# Tuning an antibody Fv against a gamma carbonic anhydrase family protein

The site on this gamma carbonic anhydrase family protein from Actinomycetota is made largely of loops, where acidic and basic side chains lie close together among prolines and glycines. A binder has to cover this surface while accommodating charges of both signs. All structures and effects described here come from computational prediction, with no laboratory measurement.

Target sequence: MTEDLATIVGRGCTIGHLAHLEGCTVEDEALVGTGSIVLHEAVIGARALVGAGAVVPGRMHVPPGSMALGTPAKIREGVDTDPLILPGVKTYISRGRTFREQMRRID

Starting Fv: VH: QVQLQQPGAELVMPGASVKLSCKASGYTFTDALMHWVKQRPGEGLEWIGEIDPEDDFTNDNQKFKGKATLTVDKSSSTAYMQLSSLTSEDSAVYYCARRSITDDGILGMQYWGQGTSVTVSS VL: DIQMTQSPSSLSASLGGKVTITCKASQDIYRQVAWYQHKPGKGPRLLIHYSSTLAPGIPSRFSGSGSGRDYSFSISNLEPVDIATYYCLQSYRGATFGAGTKLELK

A model of the two together, with the target as the first chain:
Amino acid sequence: MTEDLATIVGRGCTIGHLAHLEGCTVEDEALVGTGSIVLHEAVIGARALVGAGAVVPGRMHVPPGSMALGTPAKIREGVDTDPLILPGVKTYISRGRTFREQMRRID
Amino acid sequence: QVQLQQPGAELVMPGASVKLSCKASGYTFTDALMHWVKQRPGEGLEWIGEIDPEDDFTNDNQKFKGKATLTVDKSSSTAYMQLSSLTSEDSAVYYCARRSITDDGILGMQYWGQGTSVTVSS
Amino acid sequence: DIQMTQSPSSLSASLGGKVTITCKASQDIYRQVAWYQHKPGKGPRLLIHYSSTLAPGIPSRFSGSGSGRDYSFSISNLEPVDIATYYCLQSYRGATFGAGTKLELK
Repeated sequence: MTEDLATIVGRGCTIGHLAHLEGCTVEDEALVGTGSIVLHEAVIGARALVGAGAVVPGRMHVPPGSMALGTPAKIREGVDTDPLILPGVKTYISRGRTFREQMRRID
Repeated sequence: QVQLQQPGAELVMPGASVKLSCKASGYTFTDALMHWVKQRPGEGLEWIGEIDPEDDFTNDNQKFKGKATLTVDKSSSTAYMQLSSLTSEDSAVYYCARRSITDDGILGMQYWGQGTSVTVSS
Repeated sequence: DIQMTQSPSSLSASLGGKVTITCKASQDIYRQVAWYQHKPGKGPRLLIHYSSTLAPGIPSRFSGSGSGRDYSFSISNLEPVDIATYYCLQSYRGATFGAGTKLELK
């Protein structure tokens, strides 16, 4: 068990229902899909999208503007994430703040 | 050891096509994107495109649409780039390079081939 | 398309000195920039990724910084092996190299 790490969530992020963020960094305007898991020391880049149910391994860095899909997640580039993120309702999680909004399905 | 092996040179005729290879070893081929990069003599590096070997998804530089076609053969862990309708502008060194999409967060092309020198002669 | 304006195009510096190279992107690239060393006859070598992170095995005399559109790369304590051409590369949308900086020692 490594030392406990703070989870950091940037501005304008959308965090899906039941998403589990465990000692990672989610940069501004990213979308973290419903039921996904983001493990210790992972970084979700700005405007990136973590697909519903995806498992982002520890230390993985999802590049800004890209997607992470699957279990374990694989990075997909070359697809503009803005249309997939912008229609969503935004939710923040920052050290105990309550989630209140749902993700749209991504596909 | 991750290795990307490219042939050293190709001599081709104008108007023809050539298919350049990049044989990968030392990692799971589908765990990384394969990139292709061009350098003309005396000029800088130019990105051509990238391919995901798992599903053949490509992201190509618009400048090379119609010129370069990226493919892979998973069974031989080999990436290919076909250059079509060759002209003297295509005489260059072409590199393959890989970037992991499943490991420790390195967001750059950590491993490179030694390059294939393509000469288009008349 | 995202343009990367790299400066200067060439540098001449003394052993043990420090040089700084810059790249300016035409739009925000969210630190999605890497820096490469390229020597004739070899493939490029990754030095820095994500603006400031050293690649494995790269000495700490190499450094990078920047955010938004403005990025810098520095080499301190210059050694003869640092003679090369250096490139920035943005990877936020597709990829675009800067024009390169040729480094020579005095």

Numbering is sequential along each chain. The prefixes H: and L: mark the binder's heavy and light chains, and unprefixed residues belong to the target. Each candidate is compared with the parent sequence, the best design up to that point.

## H:F57W/L:S91R

H:Phe57 in CDR-H2 rests against Arg76, Gly78 and Val79, while L:Ser91 in CDR-L3 has no stable contact. Swapped into the starting design, the two replacements boost predicted binding, and the candidate becomes the parent sequence.

The pose shifts. H:Trp57 covers Arg76 and Val79, and L:Arg91 forms a salt bridge with Glu77 and hydrogen bonds to the backbone of Glu77 and Gly78. H:Glu50 no longer lies close to Glu77. Better charge pairing and a broader ring may both contribute.

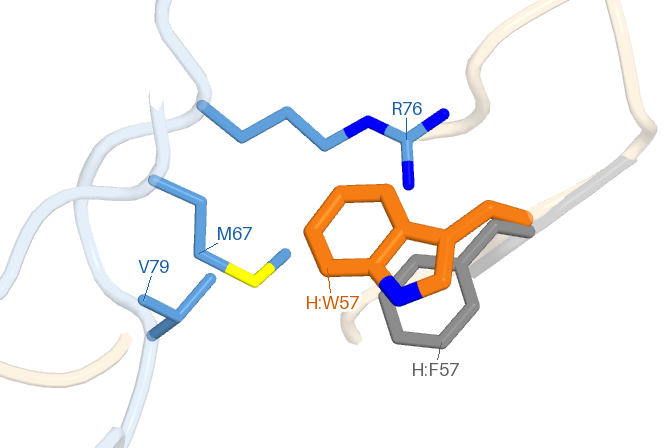
H:F57W near Met67, Arg76 and Val79, with the old binder overlaid on the new pose, the old side chain gray, the new one orange and target residues blue. These views use one predicted model apiece and draw its polar contacts as dashes; only those that persist from model to model count as bonds in the text.

## H:D104T/L:Y30R

H:Asp104 in CDR-H3 has no persistent contact, and L:Tyr30 in CDR-L1 hydrogen bonds to Arg47 and lies against Pro64. The predicted consequence for complex formation is negligible, so the parent sequence stays.

H:Thr104 also finds no lasting partner. L:Arg30 keeps the Pro64 contact without the hydrogen bond, which suggests that this bond is dispensable, unless the two replacements offset each other.

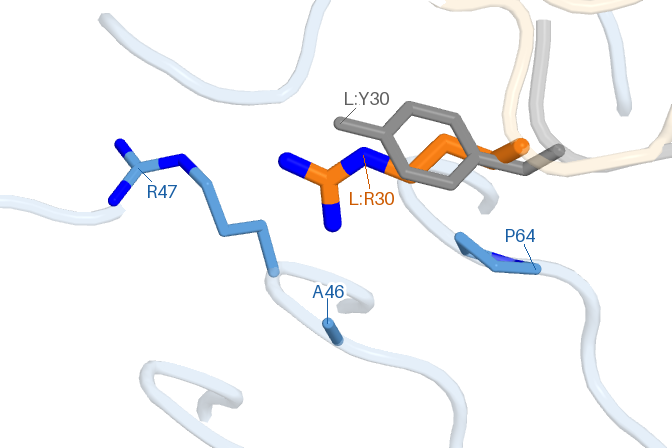
L:Y30R beside Ala46, Arg47 and Pro64.

## L:Y92V/L:R93H

In CDR-L3, L:Tyr92 hydrogen bonds to Arg47 and packs against Pro64. L:Arg93 forms salt bridges with Asp80 and Asp82 and hydrogen bonds to the Val79 backbone. With both replacements introduced, predicted affinity falls sharply, and the candidate is dropped.

L:Val92 and L:His93 only graze the target around Gly78. Valine lacks the ring and hydroxyl of tyrosine, and histidine is shorter than arginine and mostly neutral, so either loss could be responsible.

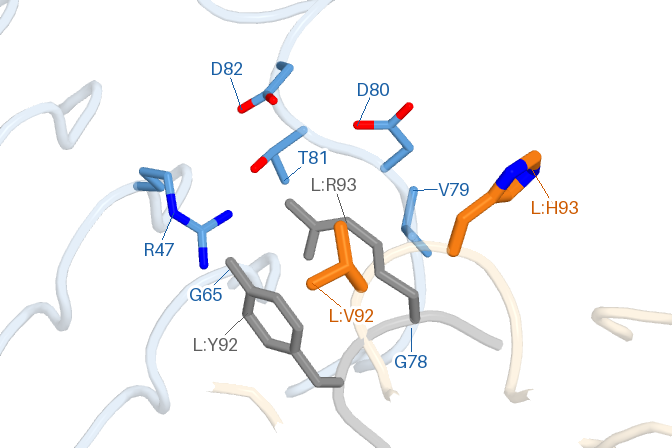
L:Y92V/L:R93H with Arg47, Gly65 and the stretch from Gly78 to Asp82.

## H:T30Q/L:R93N

H:Thr30 in CDR-H1 makes a backbone hydrogen bond to Lys74, and L:Arg93 engages Val79, Asp80 and Asp82. This pair renders the binder much less potent in the prediction and is not kept.

H:Gln30 preserves the backbone bond, whereas L:Asn93 merely rests on Asp80. The missing positive charge beside two aspartates is the likelier cause, although two CDR-H3 contacts with Ile75 also disappear.

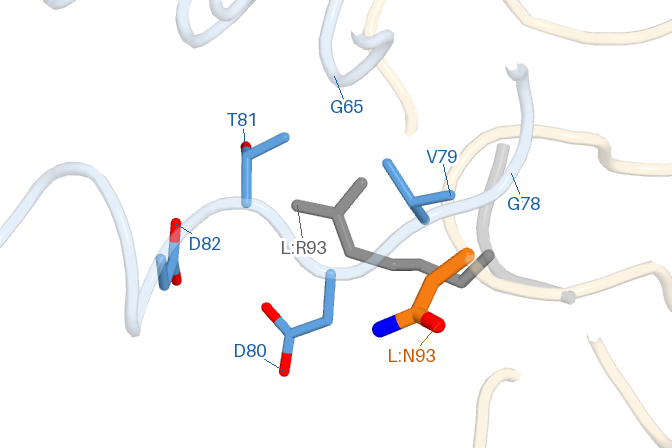
L:R93N with Gly65 and the stretch from Gly78 to Asp82.

## H:D52L/L:Y50T

H:Asp52 in CDR-H2 forms salt bridges with Lys74 and Arg76, and L:Tyr50 in CDR-L2 lies against His61. When these replacements are tried, modelled binding drops steeply, and the parent sequence stands.

H:Leu52 hardly reaches Arg76, and L:Thr50 has no stable contact. H:Thr30 and H:Glu54 also release Lys74. Leucine probably suits this basic patch poorly, though the lost tyrosine may share the cost.

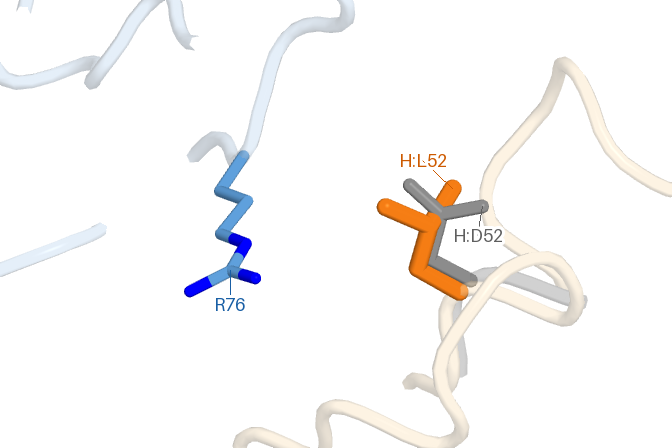
H:D52L near Arg76, with the old binder overlaid on the new pose.

## L:R91I/L:Y92V

L:Arg91 holds Glu77 and the Gly78 backbone, next to the contacts of L:Tyr92 with Arg47 and Pro64. Placed in the parent sequence, the replacements severely impair predicted binding and are discarded.

No reliable pose emerges, so the contacts offer no explanation. Two adjacent β-branched residues remove polar groups and might also distort CDR-L3.

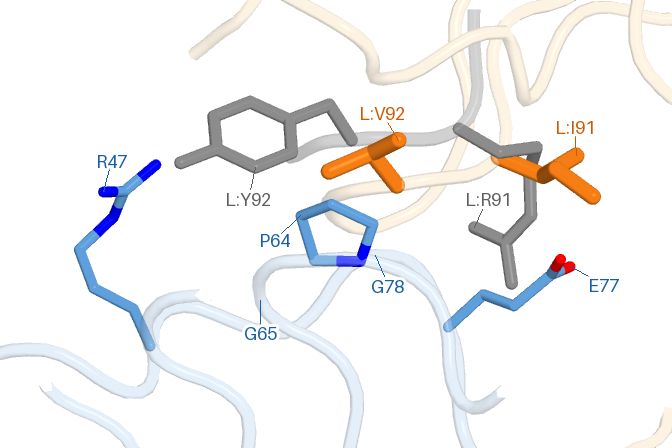
L:R91I/L:Y92V overlaid on the parent's pose, with Arg47, Pro64, Gly65, Glu77 and Gly78.

## H:D104T/L:Q32V

H:Asp104 has no steady partner, and L:Gln32 in CDR-L1 sits against Pro64. The computed effect on complex formation is a gain, and both replacements enter the parent sequence.

L:Val32 stays on Pro64, and H:Thr104 still lacks a steady contact. Nearby, H:Thr102 reaches Met60 and L:Tyr30 reaches Ala46. A compact nonpolar side chain plausibly suits the proline ring better than an amide does. H:D104T gave no gain alongside L:Y30R, which points toward the valine without isolating it.

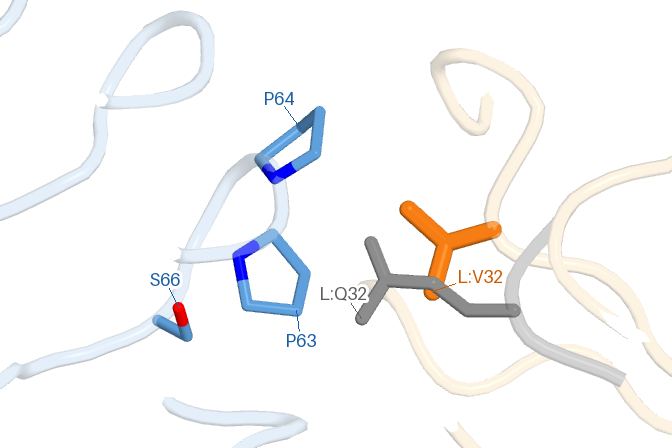
L:Q32V beside Pro63, Pro64 and Ser66.

## H:W57F/L:R91S

These replacements restore two starting residues. H:Trp57 covers Arg76 and Val79, and L:Arg91 pairs with Glu77. With the reversions in place, predicted affinity falls, and the parent sequence is retained.

H:Phe57 touches the same two residues, but L:Ser91 only brushes Gly78. H:Glu50 again approaches Glu77, and H:Asp52 loses its salt bridge with Lys74. Poorer charge pairing is a plausible cause, although the smaller ring cannot be excluded.

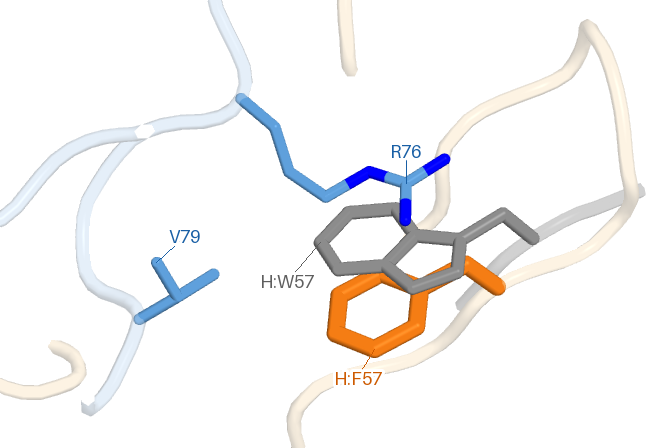
H:W57F beside Arg76 and Val79.

## H:T30W/L:Y92A

H:Thr30 bonds to Lys74 through its backbone, and L:Tyr92 lies over Pro64 and Gly65. The replacements make the binder less potent in the prediction and are not carried forward.

H:Trp30 keeps the backbone bond, as glutamine did. L:Ala92 leaves Pro64 and makes only marginal contacts, so the missing ring is the more likely cause.

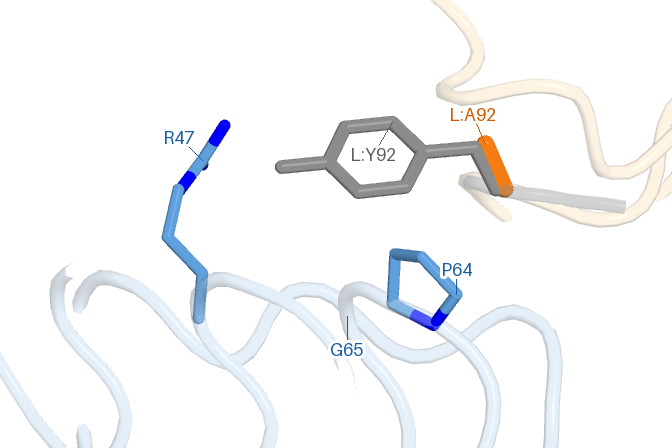
L:Y92A with Arg47, Pro64 and Gly65.

## H:D55W/L:R91N

H:Asp55 in CDR-H2 forms a salt bridge with Arg76, and L:Arg91 forms one with Glu77. In this candidate, modelled binding drops markedly, leaving the parent sequence unchanged.

H:Trp55 rests on Arg76 with no charge to offer, and L:Asn91 has no lasting contact. H:Thr30 and H:Asp52 lose their bonds to Lys74, and H:Trp57 leaves Arg76. Removing two ion pairs at once appears to loosen the neighbouring contacts too.

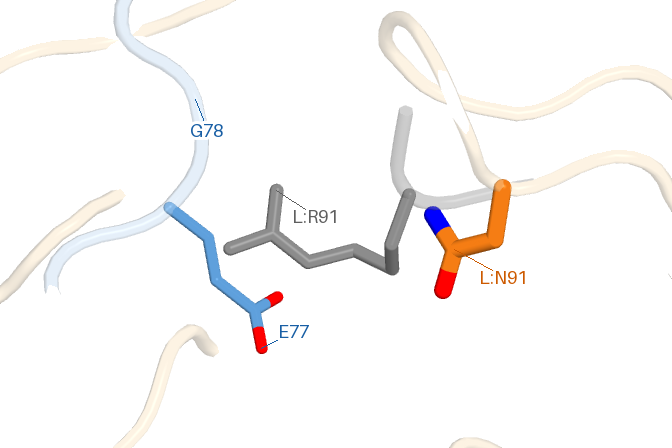
L:R91N near Glu77 and Gly78.

## H:D55N/L:R91Y

H:Asp55 and L:Arg91, the partners of Arg76 and Glu77, here become asparagine and tyrosine. Swapped into the parent sequence, they greatly weaken predicted binding and are set aside.

The pose is too uncertain for contacts to be read. Neutralizing both charges may be responsible, and the tyrosine ring may also crowd Glu77.

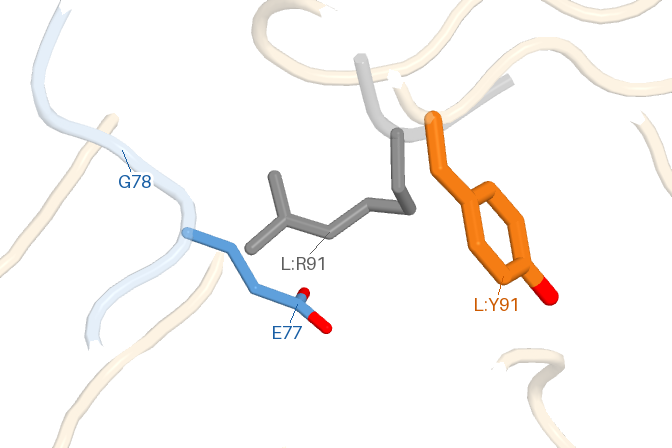
L:R91Y near Glu77 and Gly78.

## H:L107F/L:R91G

H:Leu107 in CDR-H3 touches Pro63, while L:Arg91 engages Glu77 and Gly78. The predicted consequence for complex formation is a gain, and this candidate becomes the parent sequence.

H:Phe107 spreads across His61, Pro63 and Pro64, a surface well suited to an aromatic ring. L:Gly91 scarcely contacts Gly78, but H:His35 now packs against Glu77 and hydrogen bonds to it. The arginine is therefore dispensable in this setting. Glycine may leave room for a rearrangement that serine, isoleucine, asparagine and tyrosine do not, or the phenylalanine may outweigh a loss at L:91.

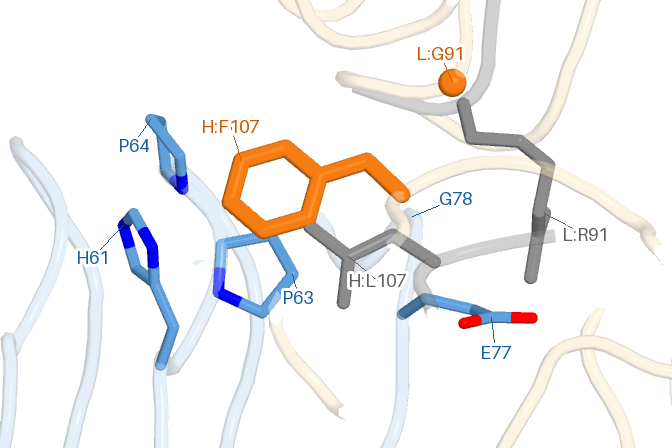
H:L107F/L:R91G with His61, Pro63, Pro64, Glu77 and Gly78.

## H:L33Y/H:D55E

H:Leu33 in CDR-H1 lies against Arg76, which also pairs with H:Asp55. With these replacements introduced, computed affinity declines, and the parent sequence is kept.

H:Tyr33 touches Arg76 and Glu77 and bonds to the Glu77 backbone. However, H:Glu55 leaves Arg76 and only grazes Arg95, and H:Asp52 loses Arg76 as well. The added contacts apparently cannot repay two salt bridges, which either the longer acid or the bulkier ring could have disrupted.

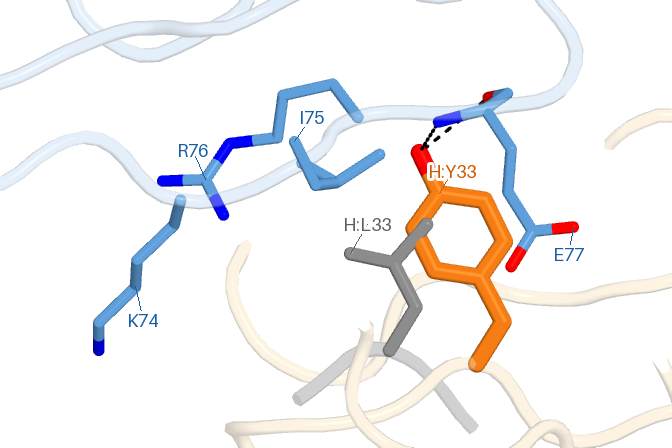
H:L33Y with Lys74, Ile75, Arg76 and Glu77.

## H:F107Y/L:Y92H

H:Phe107 spans His61, Pro63 and Pro64, and L:Tyr92 covers Pro64 and Gly65 while bonding to Arg47. The pair leaves the binder far less potent in the prediction and is rejected.

H:Tyr107 retains only Pro63, and L:His92 makes faint contact with Gly78 and Val79. H:His35 loses Glu77, and H:Thr104 loses a hydrogen bond to the His61 backbone that is present in the parent. Both rings leave Pro64, which probably explains much of the decline.

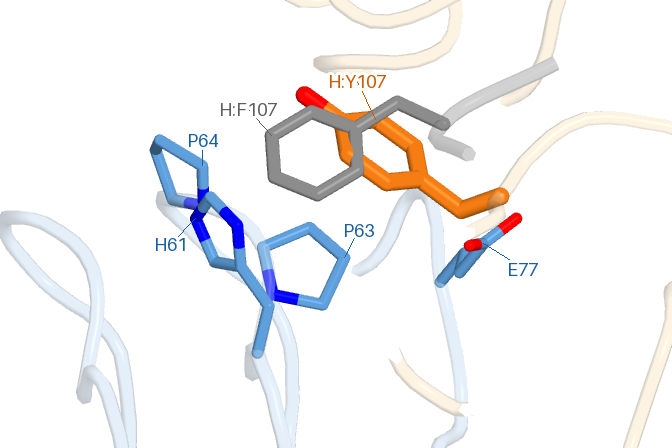
H:F107Y with His61, Pro63, Pro64 and Glu77.

## H:G105I/L:Y92R

H:Gly105 in CDR-H3 lightly touches His61, and L:Tyr92 contacts Arg47, Pro64 and Gly65. When this pair is tried, modelled binding drops sharply, and the parent sequence remains.

No dependable pose is obtained, so any cause is conjectural. Isoleucine may restrict the CDR-H3 backbone, and L:Arg92 may be repelled by Arg47.

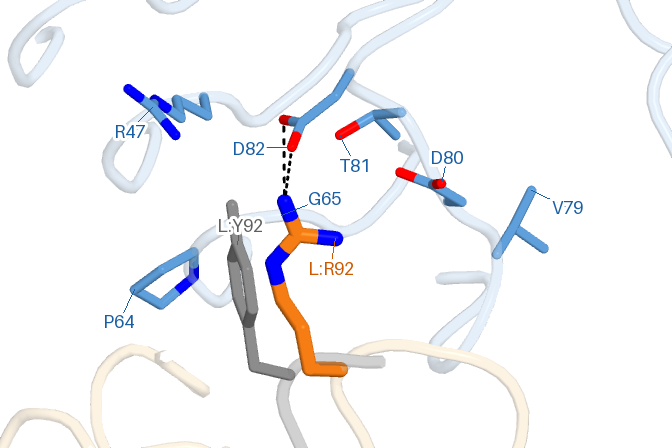
L:Y92R with Arg47, Pro64, Gly65 and the stretch from Val79 to Asp82.

## The best design

The best design is the one produced by H:L107F/L:R91G. It differs from the start by H:F57W/H:D104T/H:L107F/L:Q32V/L:S91G. Its interface is modelled with confidence, and its predicted binding is far better than that of the starting Fv.

Best sequence: VH: QVQLQQPGAELVMPGASVKLSCKASGYTFTDALMHWVKQRPGEGLEWIGEIDPEDDWTNDNQKFKGKATLTVDKSSSTAYMQLSSLTSEDSAVYYCARRSITDTGIFGMQYWGQGTSVTVSS VL: DIQMTQSPSSLSASLGGKVTITCKASQDIYRVVAWYQHKPGKGPRLLIHYSSTLAPGIPSRFSGSGSGRDYSFSISNLEPVDIATYYCLQGYRGATFGAGTKLELK

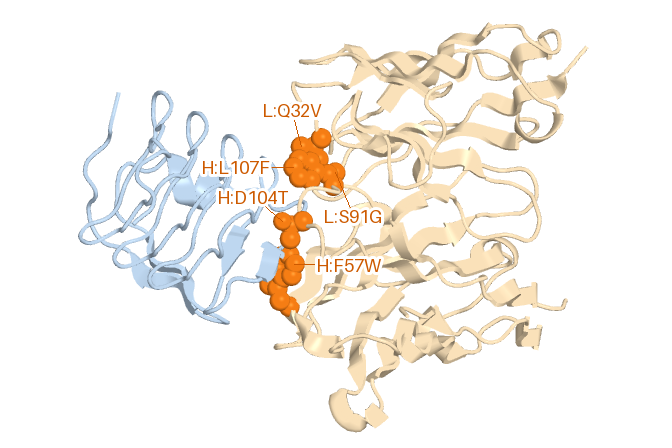
The whole complex, with the target pale blue, the binder pale orange and side chains that differ from the start as orange spheres.

## What the target wants from a binder

Because replacements come in pairs, each single-position preference is an inference. Around His61, Pro63 and Pro64, the predictions favor aromatic and nonpolar cover from H:Phe107, L:Val32 and L:Tyr92, the last of which also bonds to Arg47. Every candidate that replaces L:Tyr92 fares worse.

On the charged stretch, they favor short acids at H:52 and H:55 for Lys74 and Arg76, H:Trp57 over Arg76 and Val79, and arginine at L:93 for Asp80 and Asp82. Glu77 is served by L:Arg91 or, in the best design, by H:His35 and H:Arg99 with glycine at L:91. H:30 keeps its backbone bond with varied side chains, and L:30 appears to tolerate arginine.

The predictions disfavor uncovering Pro64, neutralizing the partners of Arg76 and Asp80, and placing isoleucine, asparagine or tyrosine at L:91. They also discourage adding bulk or length near Arg76 at the expense of its salt bridges.